Biochemist: The target is a DUF5615 domain-containing protein: MALAYYFDVHIPRAIKNGLLLKGIDVLTSQDDDTSLLSDFEILKRATEKNRVMVSFDDDLLSIAANLISKGDKFGGLIYAHPMRITIGKCVKDLELIALSLLPDEMKNQIIFLPLKSDV

The starting nanobody, numbered sequentially along its chain, is: QVQLVESGGGLVQAGGSLRLSCAASGLTFIINRMGWFRQAPGKEREFVAAIGRSGSTNYADSVKGRFTISRDNSKNTQYLQMNSLKPEDTAVYYCAALDYSSISSGVSGFYWGQGTQVTVSS

The predicted pose of the binder on its target:
Amino acid sequence: MALAYYFDVHIPRAIKNGLLLKGIDVLTSQDDDTSLLSDFEILKRATEKNRVMVSFDDDLLSIAANLISKGDKFGGLIYAHPMRITIGKCVKDLELIALSLLPDEMKNQIIFLPLKSDV
Amino acid sequence: QVQLVESGGGLVQAGGSLRLSCAASGLTFIINRMGWFRQAPGKEREFVAAIGRSGSTNYADSVKGRFTISRDNSKNTQYLQMNSLKPEDTAVYYCAALDYSSISSGVSGFYWGQGTQVTVSS
Repeated sequence: MALAYYFDVHIPRAIKNGLLLKGIDVLTSQDDDTSLLSDFEILKRATEKNRVMVSFDDDLLSIAANLISKGDKFGGLIYAHPMRITIGKCVKDLELIALSLLPDEMKNQIIFLPLKSDV
Repeated sequence: QVQLVESGGGLVQAGGSLRLSCAASGLTFIINRMGWFRQAPGKEREFVAAIGRSGSTNYADSVKGRFTISRDNSKNTQYLQMNSLKPEDTAVYYCAALDYSSISSGVSGFYWGQGTQVTVSS
């Protein structure tokens, strides 16, 4: 039901641990033994695993944007600049996204964190 | 500024029904995903239901078969039909909206309503 995530090597362990405590399914490059794959290959790997890629890497953002422009398919990307988000906000936003969306709704999409809120 | 306005909460006897509404304003586009969370006293806020722009839905296990979410895209409004209500459904219900339609802006948003009280008496 909830989205499952794929984290690249740069995502802090505290974020993975926070999501696991909330019952959100997270696989990391370290877990999948893919820490040495190129950015394109890791995005393809996450898609093959039916997981949404989560990354702090601007290069992955550029690759995903290029795939969208060409009409090529991928499982979706959630991107944040690490200097613009706290661990707590990242965990909160990823939980909200995982509970709120179906996997099909993330296909070929990019979501930017932190999520804006005007409350 | 995006604003979400809930209505339709209230007091109802167990087995009864209520219909919640939530309208989104301050937008020039159709919100990608709308939904409901609820929070009972002393508990964490929990997911209830959500509906996408195309009408795709998902529900928490505790409400499947009893609650139905729908939306009117022309009004950016969503509805939650709550049937066969139980005392365990007593909570503040929060409208929620997720917007990620503008990749070029580099901004996505998650918005909350103020909440509406639903109380189910035994």

Structural biologist: All the structures and binding outcomes here are computed predictions, and none comes from an assay.

Biochemist: What would you expect from L98→F in the binder?

Structural biologist: Stronger binding, probably. In CDR3, leucine rests against target L101 and L115. Phenylalanine keeps both and reaches I97 and I111, plausibly filling this hydrophobic patch better, although binder Y100 loses its hydrogen bond to the target's E105 backbone. This mutant becomes the current lead.

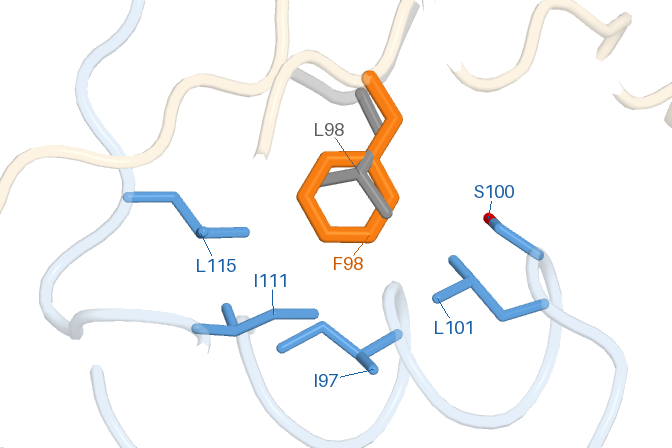
L98→F beside target I97, L101, I111 and L115, with the old side chain gray, the new one orange and target residues blue. In every panel, a dashed line is a polar contact in that particular model; the text follows the consensus of the predictions, so the two can differ.

Biochemist: Does it bind better with I103→V and S108→W?

Structural biologist: No, the prediction is far worse. In CDR3, I103 touches target I68 and I110, while S108 lies against target F112 and hydrogen-bonds to the F112 and K116 backbones. The mutant cannot be placed reliably. Tryptophan may crowd the site, but neither mutation is isolated.

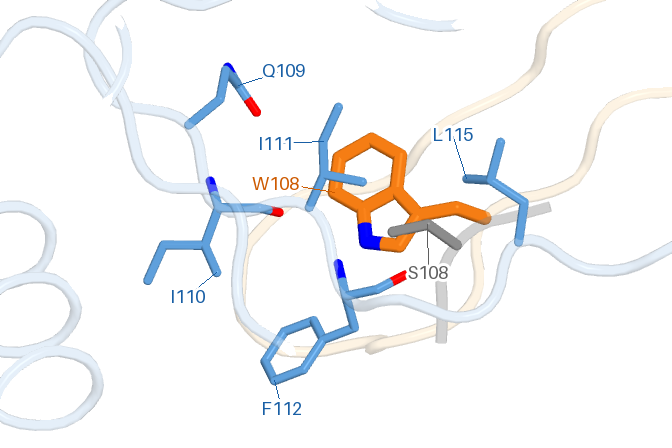
S108→W near target I110, I111, F112 and L115.

Biochemist: Before I put I30→S on the order sheet, does it hurt binding?

Structural biologist: Yes, predicted binding suffers badly. Neither residue at this CDR1 position touches the target consistently, so the contacts don't explain the loss.

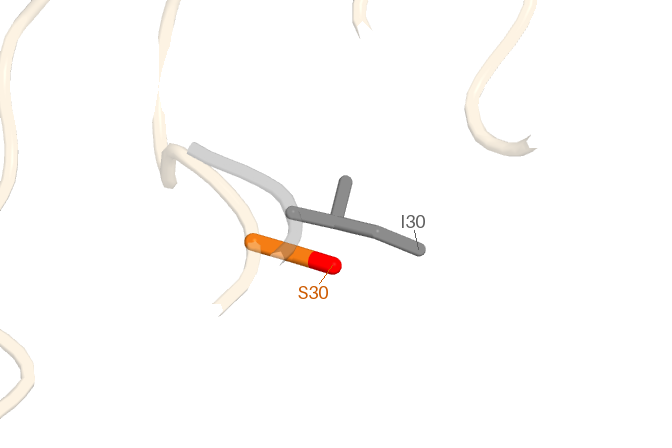
I30→S, with no target residue close enough to draw.

Biochemist: What would you expect from R33→Y with S56→N?

Structural biologist: Expect much weaker binding. R33 in CDR1 forms a salt bridge with target E105 and a hydrogen bond to the S100 backbone, whereas tyrosine merely leans on S100 and L101. In CDR2, asparagine loses serine's hydrogen bond to E105. Stripping that carboxylate of partners probably outweighs the contacts gained elsewhere.

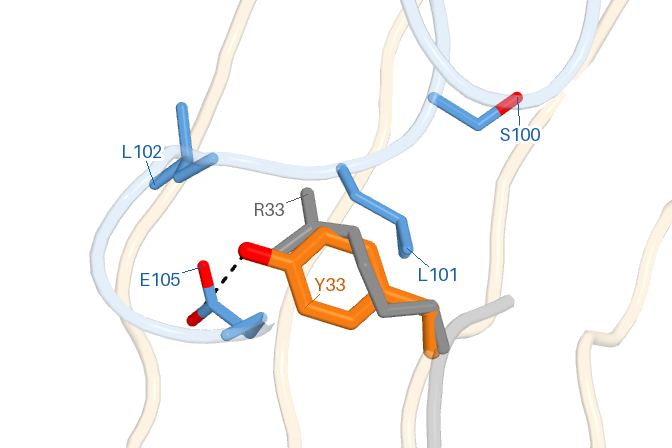
R33→Y beside target S100, L101, L102 and E105.

Biochemist: Is binding better with G52→Y and Y111→K?

Structural biologist: No, it is predicted to be far worse, with no dependable binding arrangement. G52 in CDR2 grazes target E105, and Y111 in CDR3 lies against target S117 and D118. There may be no room for a ring at 52, though either mutation could be responsible.

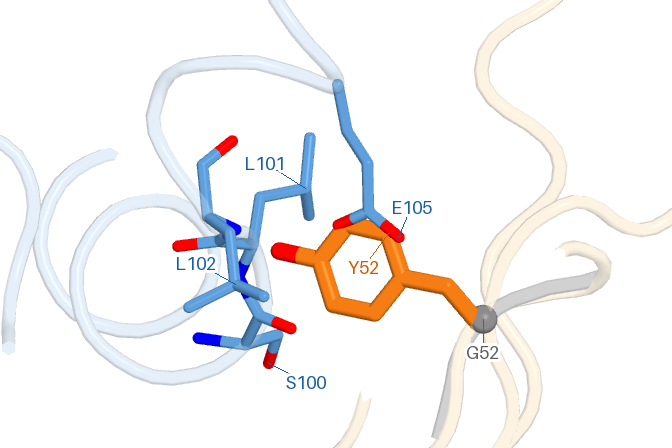
G52→Y laid onto the earlier design's pose, near target S100, L101, L102 and E105.

Biochemist: Before I order I103→N with G106→K, do they hurt?

Structural biologist: Yes, modelled binding suffers. Both sit in CDR3. Asparagine gives up isoleucine's hydrophobic contacts with target I68 and I110, and lysine finds no stable partner where glycine brushed target F112. Binder S108 also loses its hold on F112. New hydrogen bonds from binder S102 to target Q109 and I110 apparently don't compensate.

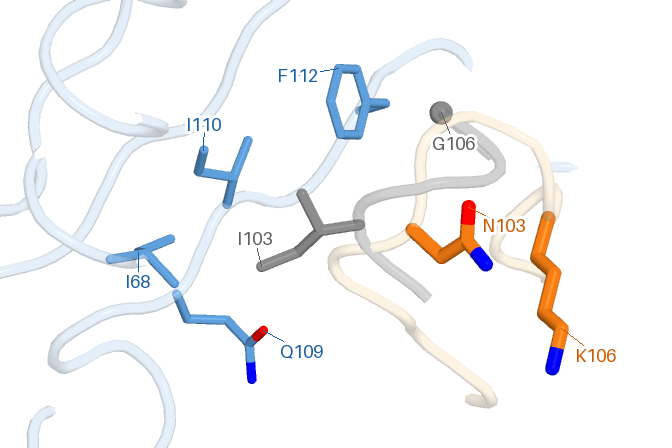
I103→N and G106→K near target I68, Q109, I110 and F112.

Biochemist: What should I expect from S56→P with S108→R?

Structural biologist: Much weaker binding, likely. Proline touches target L102 but cannot replace serine's hydrogen bond to E105. Arginine still meets target F112, yet the bonds to the F112 and K116 backbones disappear. Losing polar anchors in both loops is a plausible cause.

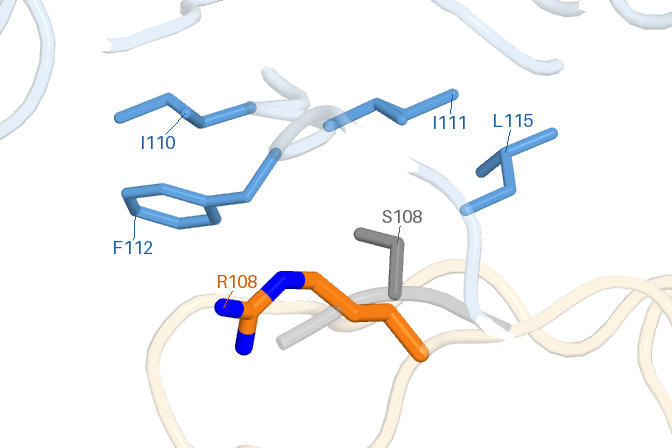
S108→R near target I110, I111, F112 and L115.

Biochemist: Do G52→I and V107→P improve binding?

Structural biologist: No, the computed result is far worse, and the mutant's placement is uncertain. Isoleucine adds bulk where glycine skims target E105. Proline replaces a CDR3 valine that rests on target K116 and could distort the loop. Their effects can't be separated.

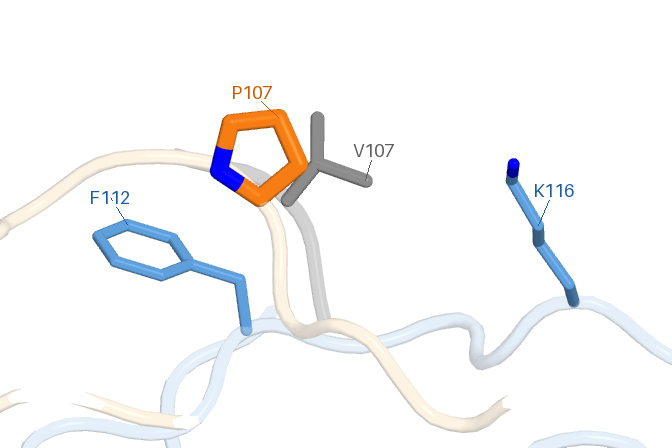
V107→P beside target F112 and K116.

Biochemist: Before G109→S goes on the order sheet, does it hurt?

Structural biologist: No, it's predicted to be essentially neutral. This CDR3 glycine only brushes target L115 and K116. Serine sits against K116, and binder F110 gains a backbone hydrogen bond to target S117, without clear benefit. The current lead still carries only L98→F.

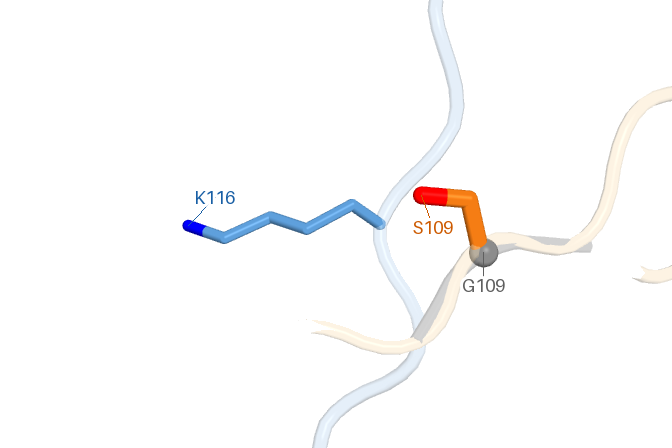
G109→S beside target K116.

Biochemist: What would you expect from S101→G with F110→V?

Structural biologist: Stronger binding, probably. In CDR3, position 101 has no lasting target contact either way, and valine preserves phenylalanine's contacts with target L96 and L115 and its backbone bond to K116. Binder F47 and A50 now meet target S100, and binder R33 reaches target L102, while binder F98 loses target I97, I111 and L115. The interface may be settling differently, but neither mutation earns the credit alone. Both join the current lead.

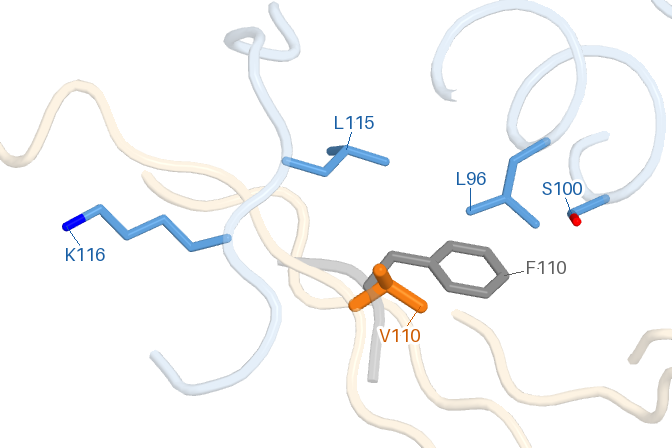
F110→V among target L96, S100, L115 and K116.

Biochemist: Does it bind better with S108→F alone?

Structural biologist: No, far worse in the prediction, with no trustworthy bound structure. Serine fits against target F112 and bonds to its backbone. Phenylalanine has no hydroxyl and is probably too large for that spot.

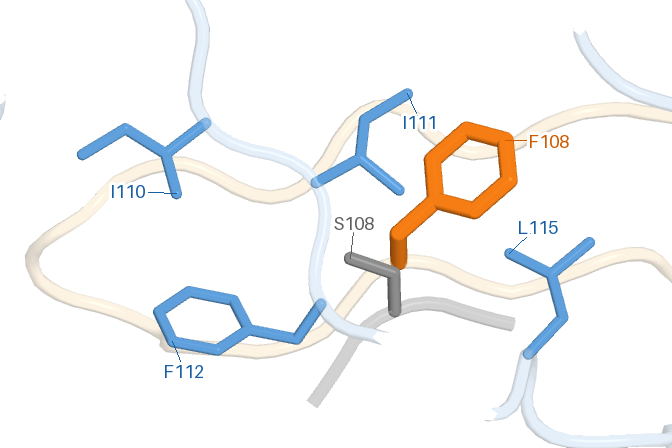
S108→F near target I110, I111, F112 and L115.

Biochemist: Before I order G106→Y with S108→D, do they hurt?

Structural biologist: Yes, predicted binding drops sharply. Tyrosine rests on target F112, which glycine only skimmed, and aspartate keeps the backbone bonds to F112 and K116. However, binder I103 loses target A65 and I110. A charge against hydrophobic target I111 and F112 may be costly, though tyrosine could contribute.

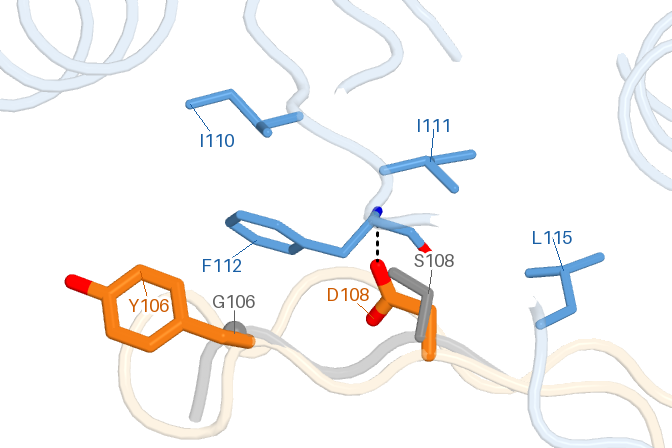
S108→D and G106→Y near target I110, I111, F112 and L115.

Biochemist: What would you expect from N58→Q with G109→I?

Structural biologist: Expect much weaker binding. In CDR2, glutamine retains asparagine's bond to the target's L99 backbone and its contact with L102, while isoleucine gains contact with target K116. Elsewhere, binder R33, A50 and F98 lose contacts along target S100 to L102. That suggests an unfavorable shift, without showing which mutation causes it.

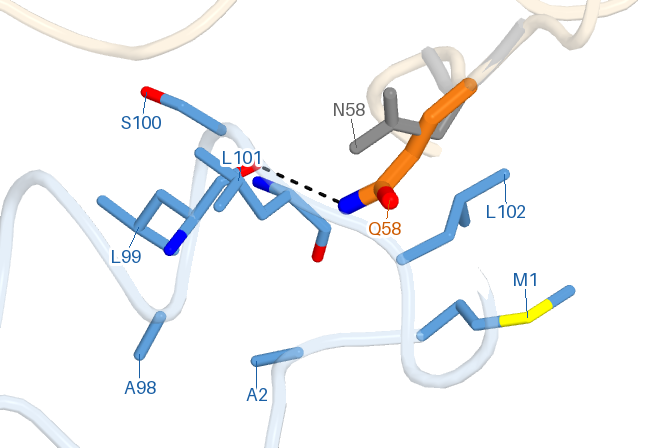
N58→Q near target L99, S100, L101 and L102.

Biochemist: Is binding better with G109→Y?

Structural biologist: Yes, it is predicted to be better. Tyrosine lies against target K116, which glycine hardly reached, although binder Y111 loses target V119. Serine also touched K116 without helping, so the gain may come from a broad ring covering the lysine's hydrocarbon stem. Y109 joins the current lead.

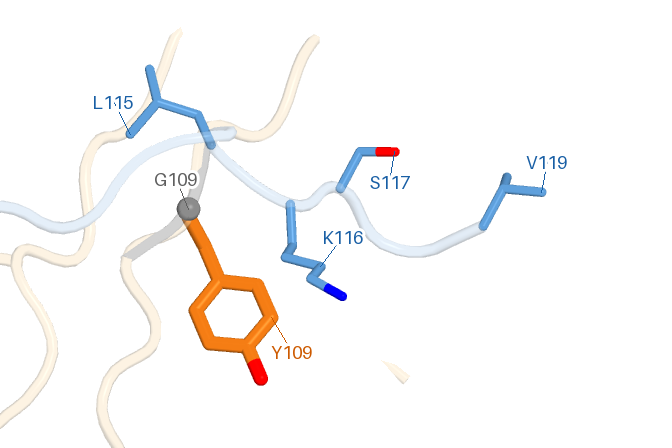
G109→Y beside target L115, K116, S117 and V119.

Biochemist: Before I order Y109→V with Y111→K, do they hurt?

Structural biologist: Yes, modelled binding suffers greatly. Valine still touches target K116, and lysine forms a salt bridge with target D118, where tyrosine rested. That charge pair apparently cannot make up for removing both aromatic rings, though their separate contributions are unknown.

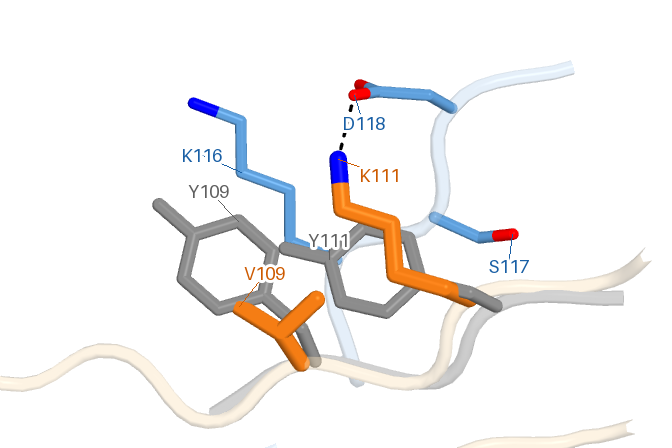
Y109→V and Y111→K beside target K116, S117 and D118.

Biochemist: What should I expect from T57→Y with G106→W?

Structural biologist: Expect roughly unchanged binding. Position 57 in CDR2 only grazes target L102 with either residue. Tryptophan makes fuller contact with target F112 than glycine does, but the pair brings no evident benefit and is not kept.

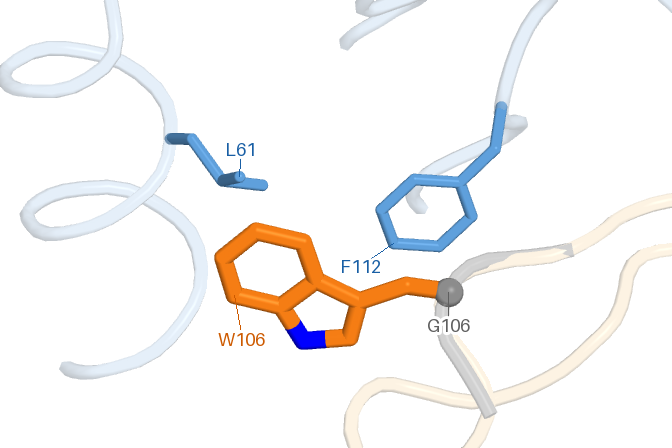
G106→W near target L61 and F112.

Biochemist: Does it bind better with S108→W alone?

Structural biologist: No, the prediction is far worse. Tryptophan keeps the backbone bond to target K116 and reaches L101 and I111, but gives up serine's contact and hydrogen bond with F112. Binder S56 also loses its bond to target E105. As with phenylalanine, bulk here seems to spoil the fit.

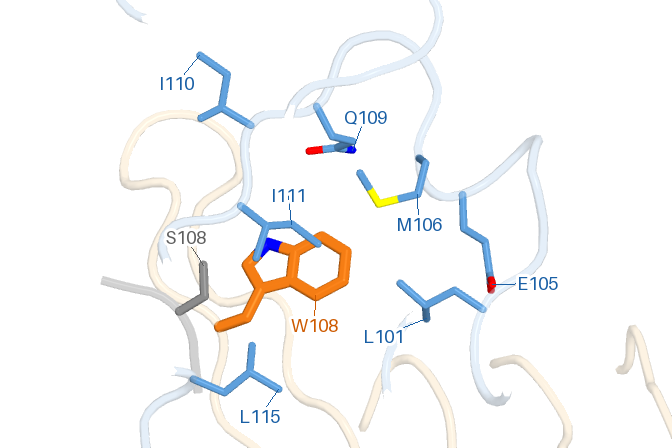
S108→W near target L101, E105, I111 and L115.

Biochemist: Which design comes out best overall?

Structural biologist: The one carrying L98→F, S101→G, G109→Y and F110→V. It is predicted to bind far better than the start, with a confidently modelled interface: QVQLVESGGGLVQAGGSLRLSCAASGLTFIINRMGWFRQAPGKEREFVAAIGRSGSTNYADSVKGRFTISRDNSKNTQYLQMNSLKPEDTAVYYCAAFDYGSISSGVSYVYWGQGTQVTVSS

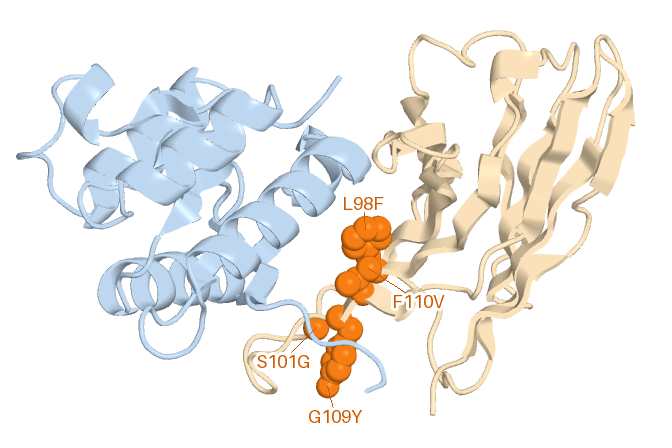
The final complex, with the target pale blue, the binder pale orange and side chains that differ from the start as orange spheres.

Biochemist: What does this target want from a binder?

Structural biologist: The predictions favor hydrophobic cover held in place by polar anchors. Binder F37, F47, F98, V110 and W112 cover the target's helix around L96, L99 and S100, while binder Y100 and I103 meet the target's strand from Q109 to I111. Binder R33 and S56 supply a positive charge and a hydroxyl for target E105, and binder N58, S108 and V110 hydrogen-bond to the target's backbone. Tyrosines at binder 109 and 111 suit target K116 and D118.

They also favor keeping serine at binder 108, where aromatic replacements fare badly on their own, and isoleucine at 30, despite its lack of steady contact. Bulk at 52, a polar residue at 103, charge at 108 and lysine at 111 look best avoided, though that evidence comes only from paired mutations.